# Reshaping a minibinder against a Vibrio AbiGi family antitoxin

The target is an abortive infection system antitoxin of the AbiGi family, from Vibrio: MSPKSHTLFHFTRDMEVVKFILKGGFWPRYCVEDIHWMDNKINRKVALPMVCFCDIPLSRIGEHVKFYGEFGLGMSREWAERNGLNPIMYLLPNSKLASAMKAVDLNVEKLDDESALKEMEYVLSYCKPVVGEMTINGRVETKEFFQESEWRFIPVNHNIESYLIEFEYEDARKLEEENQKTKEFTSLTLEPNDVKYIFVKKDSDIPEMIKFIQSEMDDFVSSDIKVLMSRVISLESISNDM

The starting binder has 75 residues: MKAYLVRHRDDDDKDMLIAVDDDGNARIYRADGSNEPASPDMFGGSVEIDDALDWLEDNGYDYEVYDKDRQHFRR

The two are predicted to dock like this:
């Protein structure tokens, strides 16, 4: 019998990002996604506002943190469900399912109905191929996306752009402007009791994180803050048991 | 900012998107994923967008204004 996962993880390379999230919630930023597998000729990549999480057991996070970073948060499943997070639908690129999705998308486009188009866009924002290429530090690498077990939060709000094309997201001023709108209108909030884990890289990072929680989150109930502080764990301290 | 979907009548590998910023500078996004600034050699001598679009129509292309409400990111 496999253990049931109750935690969604979000990793980052910088402790200051964890502090930012703890104080103000997750900021859905525009992330470039390769949609070429949909046979798009022109918009091969688009940027979608999102926050990404993985649904893997703690015992398997080692390879994941090497890629995404050694600081992070583990969020409760109840928090994710309450906020409308959804797992990614992984499609095998040359399968009948992938071709059926493309056919449905083409037929929706023919309807010329703004509402139907927006709903289809939202569905597609939760789709990825089982395997594909991504650019990491200027290098193209093949990645088996299905192994990420990704969940997303995709905000829907009339004050933000639902996607940016390459011309837009390559313009640093435009990108920053649109990211500020997603911060203002669609930040994904949390409370201390929603947090199952706070990850730091080394034992020596723990005191700084504890000090931050004590000094900057003091508007929450004291017992809740004490429990939150008990959730701080270093990847150094658990790496030998994974 | 304005963008135009430009489709070749016979060869969809020649399809492109032309984006024009608020200063009037145009950039070409091609079906192979490459992009570059527009230059006069590409459009019969002019990068003014109305002239470039006229040349393209005379040279085997159709165009329409890019409209995000039609969700062209999927096309």
């Amino acid at each position: 019998m496999s253990p049931k996962s109750h935690t969604l993880f979000h990793f980052t390379r910088d402790m200051e990002v964890v502090k930012f999230i703890l104080k103000g919630g997750f900021w859905p930023r525009y992330c470039v996604e390769d949609i070429h597998w949909m046979d798009n000729k022109i918009n091969r990549k688009v940027a979608l506002p999102m926050v990404c999480f993985c649904d893997i057991p703690l015992s398997r996070i080692g390879e994941h943190v090497k890629f995404y970073g050694e600081f992070g948060l583990g969020m409760s499943r109840e928090w994710a469900e309450r906020n409308g997070l959804n797992p990614i639908m992984y499609l095998l690129p040359n399968s009948k399912l992938a071709s059926a999705m493309k056919a449905v998308d083409l037929n929706v486009e023919k309807l010329d109905d703004e509402s139907a188009l927006k709903e289809m866009e939202y569905v597609l924002s939760y789709c990825k191929p089982v395997v594909g290429e991504m650019t990491i530090n200027g290098r193209v690498e093949t990645k088996e996306f299905f192994q990420e077990s990704e969940w997303r939060f995709i905000p829907v709000n009339h004050n933000i752009e639902s996607y940016l094309i390459e011309f837009e997201y390559e313009d640093a001023r435009k990108l920053e402007e649109e990211n500020q709108k997603t911060k203002e209108f669609t930040s994904l909030t949390l409370e201390p009791n929603d947090v199952k884990y706070i990850f730091v890289k080394k034992d020596s990072d723990i005191p700084e994180m504890i000090k931050f929680i004590q000094s900057e989150m003091d508007d929450f109930v004291s017992s809740d803050i004490k429990v939150l502080m008990s959730r701080v764990i270093s990847l150094e301290s658990i790496s030998n048991d994974m | 900012m304005k963008a135009y979907l430009v489709r070749h009548r016979d060869d969809d590998d020649k399809d492109m998107l032309i984006a024009v910023d608020d200063d009037g500078n145009a950039r070409i996004y091609r079906a192979d994923g490459s992009n570059e600034p527009a230059s006069p050699d590409m459009f019969g001598g002019s990068v003014e967008i109305d002239d470039a679009l006229d040349w393209l129509e005379d040279n085997g292309y159709d165009y329409e204004v890019y409209d995000k409400d039609r969700q062209h990111f999927r096309r």

The target's site includes a loop around I42 and N43, a hydrophobic patch of I35, M38 and L124 beside acidic D105 and E109, and a stretch from E161 to E168 that mixes glutamates with aromatic rings. The binder lays its strands against target F167 and I42, while its tail, from Y66 onward, runs past target Y163 toward D105.

All structures and binding effects here are computed predictions, not experimental findings. Each design is made from the best so far, the incumbent, and compared with it.

## Design 1

Replacing M with L at position 1, D with K at 69, R with K at 70 and R with I at 75 may make the binder far more potent. Binder I75 gives up arginine's salt bridges to target D105 and E109 and settles against target N43, with a backbone hydrogen bond. K69 removes a negative charge near target E114, K70 loses the bridge to target D112, and L1 keeps target F167 while trading E168 for D171 and K174.

The repositioned terminus and relief of repulsion are plausible contributors, though neither is isolated. All four replacements carry forward.

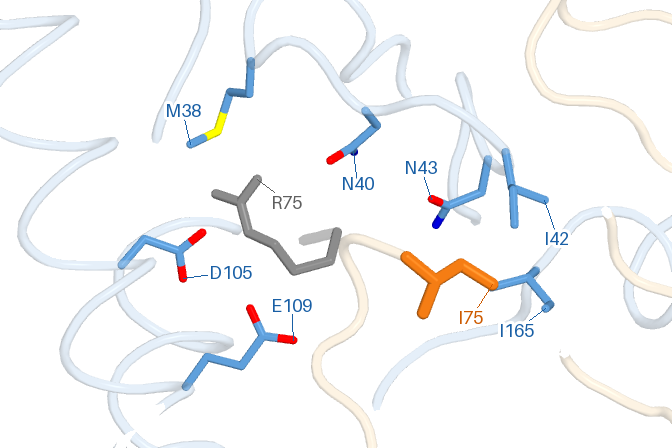
R to I at position 75, old side chain gray and new orange, with target residues including N43, D105 and E109 in blue. Only one of the repeated predictions is pictured each time, with dashes for its possible hydrogen bonds; the description keeps to bonds found in a majority of the models.

## Design 2

With F to L at position 73 and I to R at 75, the binder's predicted hold loosens sharply. L73 still meets target E121 and Y163 and adds V46, but loses L124 and the backbone bond to N43. R75 also leaves target N43, pairing with E109 instead. That salt bridge may be poor compensation for detaching these residues from the target loop. The incumbent stays.

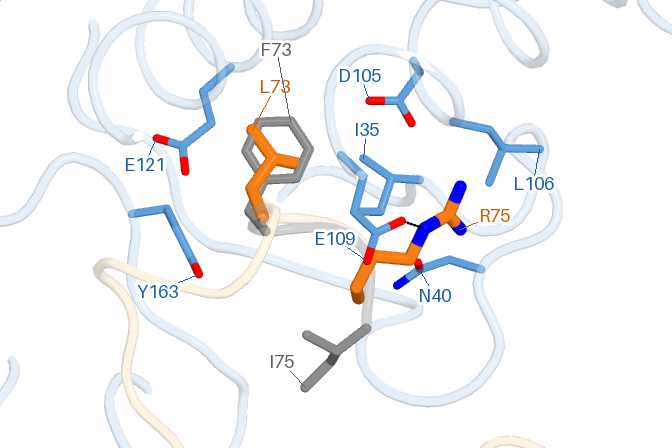
F to L at position 73 and I to R at 75, with target E109, E121 and Y163.

## Design 3

Computed for A to F at position 3 and I to N at 75: much weaker binding. In the incumbent, A3 rests against target F167 and I75 against target N43. The new complex cannot be placed reliably, so its contacts offer no explanation, and neither replacement is kept.

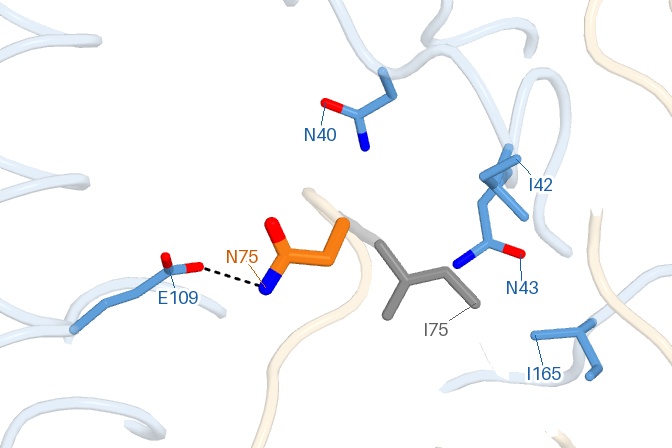
I to N at position 75, with target N40, I42 and N43.

## Design 4

The predicted binding verdict on R to L at position 74 and I to K at 75 is much worse. L74 surrenders the salt bridge to target D105 but reaches hydrophobic I35 and L124. K75 abandons target N43 for D105 and E109. As in design 2, a terminal positive charge seems to draw the tail's end toward the acidic helix and off the loop. The incumbent stands.

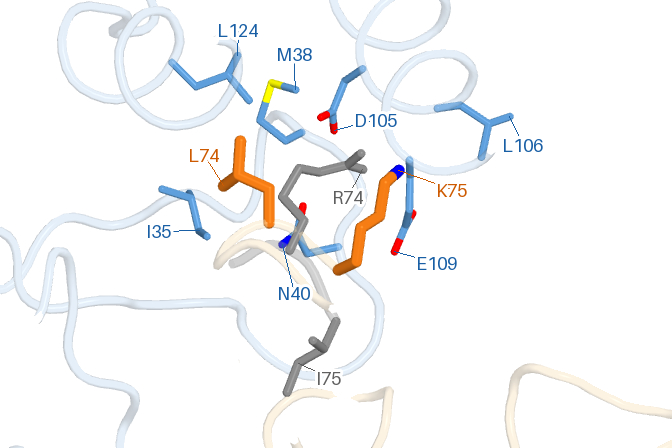
R to L at position 74 and I to K at 75, with target I35, D105, E109 and L124.

## Design 5

R to W at position 7 with I to T at 75 is expected to leave the binder about equally potent. Binder R7 only grazes target I42, and W7 finds no lasting partner. T75 loses the bond to target N43 and merely brushes K41, I42 and E109. Isoleucine and its bond thus appear dispensable, so the earlier losses may owe more to the particular substitutes or their companion replacements. The incumbent is retained.

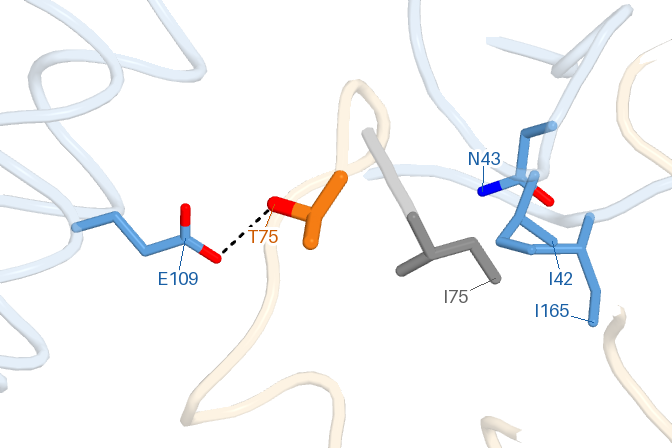
I to T at position 75, with target I42, N43 and E109.

## Design 6

With K to N at position 69 and R to L at 74, the modelled hold tightens. N69 sits against target E114, which lysine hardly reaches. L74 exchanges arginine's hydrogen bonds and its bridge to target D105 for nonpolar contact with I35 and L124, staying beside M38 and N40.

Leucine suits that greasy surface, and its presence here suggests that K75 is the liability in design 4. Both replacements enter the incumbent, with their shares of the gain unresolved.

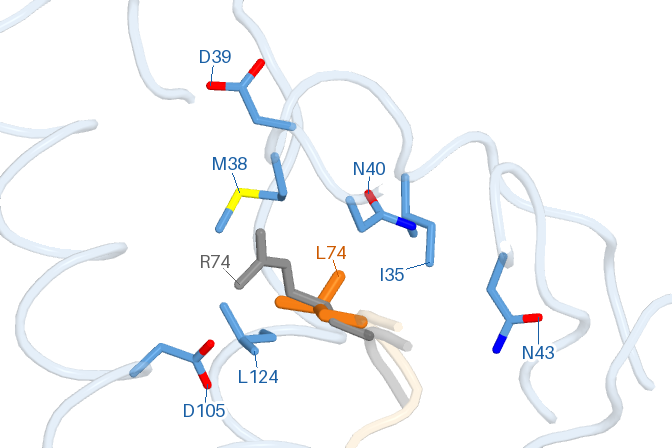
R to L at position 74, with target I35, M38, D105 and L124.

## Design 7

For Y to W at position 66 and K to P at 68, the calculation gives far weaker binding. W66 spreads over target Y163, I165, F167 and E168 but drops tyrosine's hydrogen bond to Y163. P68 keeps the backbone bond to target K118, yet loses lysine's salt bridges to E161 and E168 and its bond to the Y163 backbone. Extra aromatic surface apparently cannot repay those polar losses, and the design is set aside.

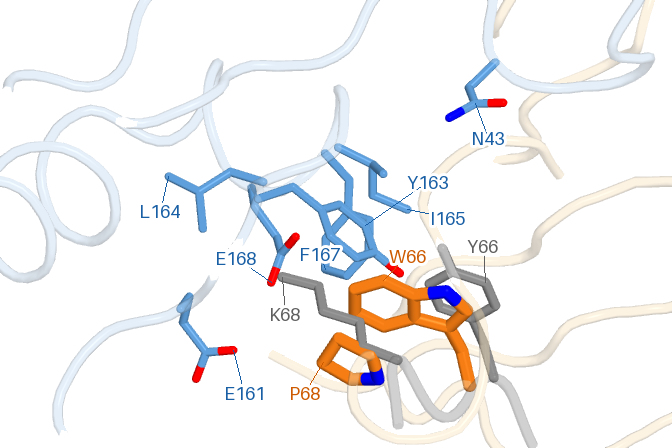
K to P at position 68 and Y to W at 66, with target E161, Y163, F167 and E168.

## Design 8

For Y to F at both positions 29 and 66, the computed verdict is greatly worsened binding. Both rings stay on the target, but F29 cannot hydrogen bond to the backbone of target F167, nor F66 to target Y163. Since only hydroxyls are removed, at least one probably matters considerably. The incumbent keeps its tyrosines.

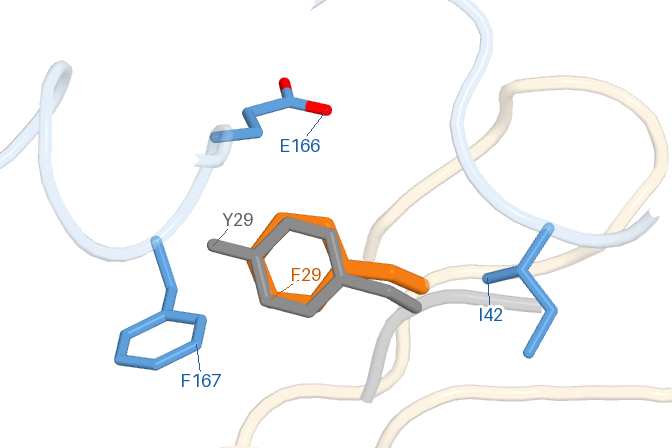
Y to F at position 29, with target I42, E166 and F167.

## Design 9

Together, L to R at position 1, M to F at 16, A to V at 19 and Q to K at 71 are predicted to make the binder less potent. R1 leaves target I165 and E168 for F167 and a salt bridge with D171, while K71 bridges to target E109. Positions 16 and 19 keep much the same contacts.

Elsewhere, binder Y29 loses its hydrogen bond to target F167, and binder A31 its backbone bond to target R44. These losses may outweigh the new charge pairs. Nothing carries forward.

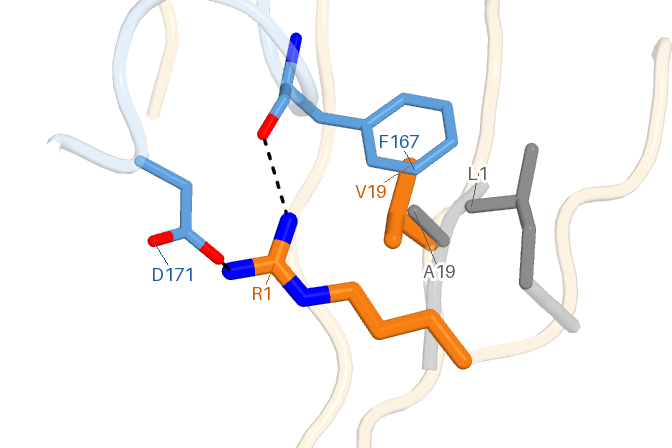
L to R at position 1 and A to V at 19, with target F167 and D171 and the old binder laid onto the new pose.

## Design 10

With Q to H at position 71 and H to S at 72, the predicted grip tightens. H71, like glutamine, only skims the target. S72 preserves the hydrogen bond to target D105, sheds histidine's broader contact and adds a backbone bond to target E109. Nearby, binder L74 gains contact with target D105 and a backbone bond to K102. The smaller serine may let the main chain settle closer to this helix. Both replacements join the incumbent.

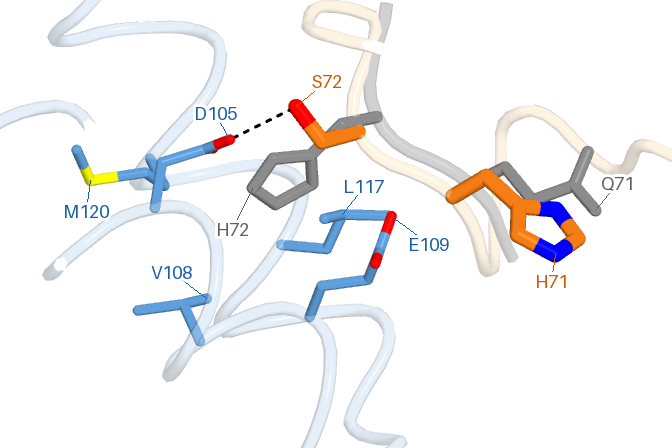
H to S at position 72 and Q to H at 71, with target D105, E109 and L117.

## Design 11

Computed for S to L at position 72, F to L at 73, L to R at 74 and I to R at 75: far weaker binding. The tail changes partners throughout. L72 moves to target E121 and Y163, formerly covered by binder F73, and L73 retains only target L124. R74 turns to target E109, while R75 bonds to the backbone of target M38 in place of the main-chain pairing with K41, I42 and N43. This looks like a tail slipping out of register, and the incumbent remains.

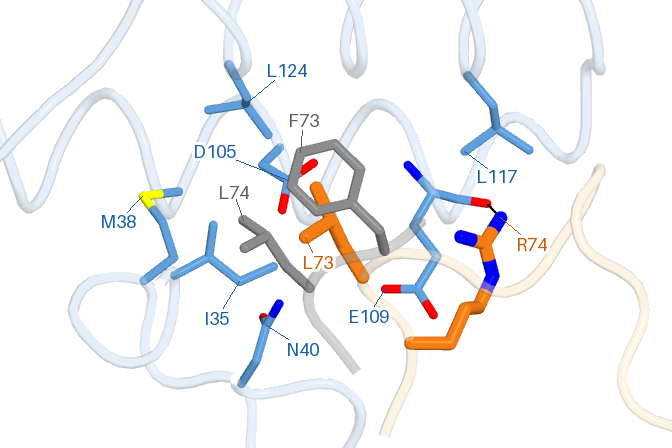
F to L at position 73 and L to R at 74, with target I35, M38, E109 and L124.

## Design 12

The modelled verdict on L to S at position 1 and K to A at 68 is much poorer binding. S1 lets go of target I165 and E168. A68 still touches target Y163 and bonds through its backbone to K118, but has no amine for E161, E168 or the Y163 backbone. The parallel with design 7 implicates the missing lysine, although position 1 may contribute. Neither replacement is adopted.

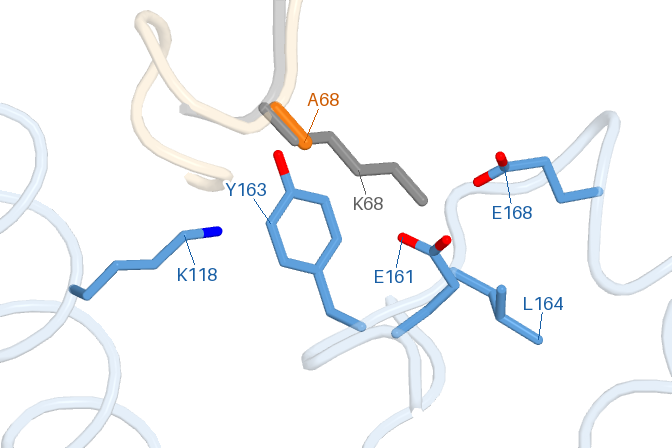
K to A at position 68, with target K118, E161, Y163 and E168.

## Design 13

V to D at position 20 with K to E at 68 is expected to render the binder far less potent. Binder V20 is marginal to the interface, and D20 makes no persistent contact. E68 loses lysine's salt bridges and puts a carboxylate beside target E161. Turning attraction into repulsion is the likeliest cause, though aspartate may also unsettle the binder's strand. The incumbent is unchanged.

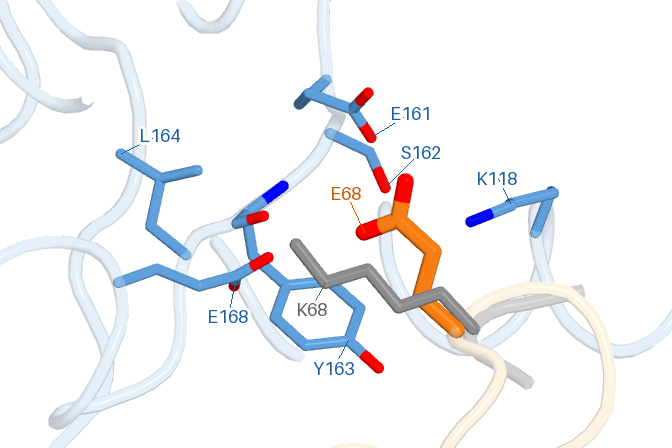
K to E at position 68, with target E161, Y163 and E168.

## Design 14

With F to L at position 73 and L to R at 74, the computed hold is essentially unchanged. L73 loses target I35, V46 and L124 but keeps E121, Y163 and the backbone bond to N43. R74 lies along target M38 and L124, hydrogen bonds to N40 and bridges to D105, perhaps offsetting the lost hydrophobic contact.

Both replacements also occur in design 11, which points to positions 72 and 75 in that large loss. The incumbent stays.

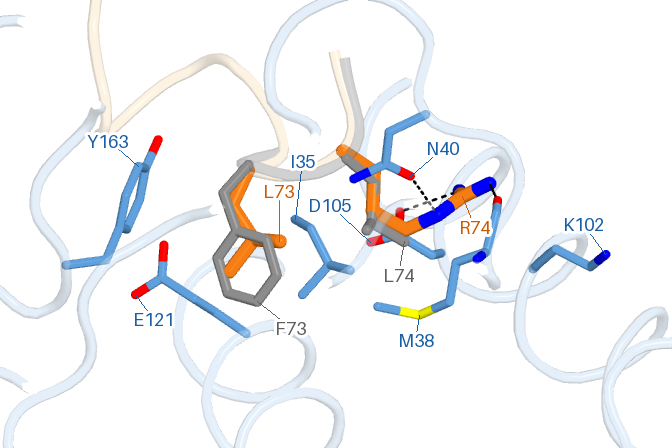
L to R at position 74 and F to L at 73, with target M38, N40, D105 and Y163.

## Design 15

For K to H at position 68 and N to D at 69, binding is computed to weaken. H68 still reaches target E161, E168 and the Y163 backbone, but hydrogen bonds take the place of salt bridges. D69 gains a bridge to target K118 while bringing like charge near E114. Histidine's partial imitation of lysine may explain why this loss is milder than in the designs with proline, alanine or glutamate there. Neither replacement is kept.

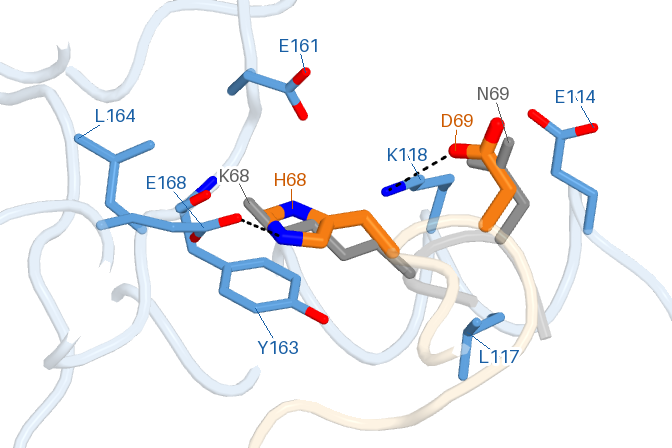
K to H at position 68 and N to D at 69, with target E114, K118, E161 and E168.

## Design 16

On Y to D at position 29 and S to A at 72, the predicted verdict is sharply worsened binding. D29 loses the ring contact and hydrogen bond with target F167 and sets a negative charge near E166. A72 gives up the hydrogen bond to target D105 but nestles against that helix and keeps the backbone bond to E109. Position 29 seems the greater disruption, although the two are not separated. The incumbent stands.

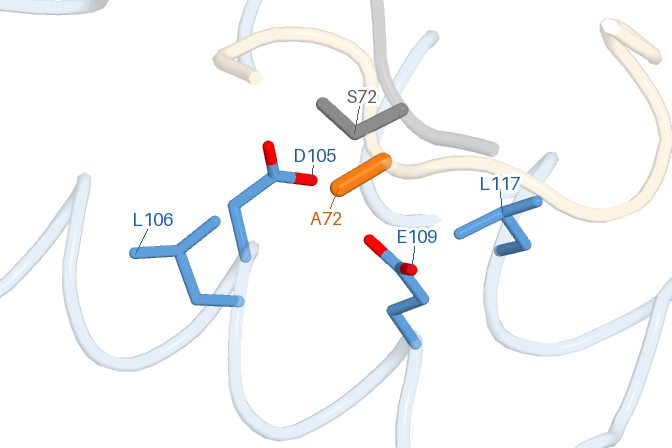
S to A at position 72, with target D105, L106 and E109.

## What the target wants

The best overall is design 10, predicted to bind far better than the start through a confidently modelled interface: LKAYLVRHRDDDDKDMLIAVDDDGNARIYRADGSNEPASPDMFGGSVEIDDALDWLEDNGYDYEVYDKNKHSFLI

It accumulates M to L at position 1, D to N at 69, R to K at 70, Q to H at 71, H to S at 72, R to L at 74 and R to I at 75.

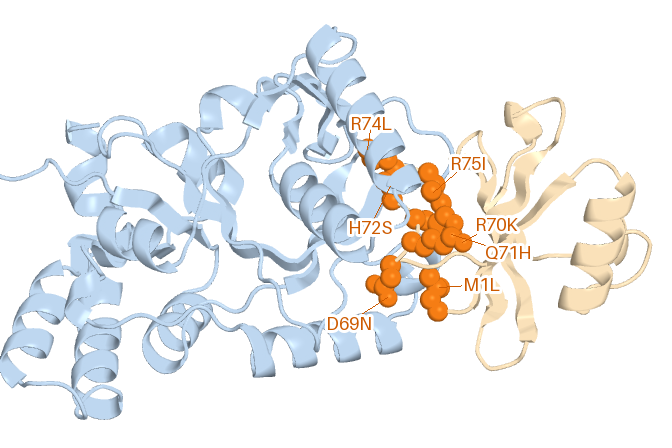
The final complex, target pale blue and binder pale orange, with side chains that differ from the start as orange spheres.

Because replacements always come in groups, preferences at single positions are inferences. The predictions favor lysine at binder position 68, between target E161 and E168, and tyrosines at binder positions 29 and 66, whose hydroxyls reach target F167 and Y163.

Along the binder's tail, they favor neutral asparagine at 69, small polar serine at 72, and phenylalanine and leucine at 73 and 74 against target I35 and L124, although leucine and arginine together serve about as well. Binder position 75 does best with isoleucine lying along the target loop, and threonine appears tolerated.

The predictions argue against a positive side chain at binder position 75, removing or reversing the charge at 68, stripping both tyrosine hydroxyls, and placing acids beside target E114, E161 or E166.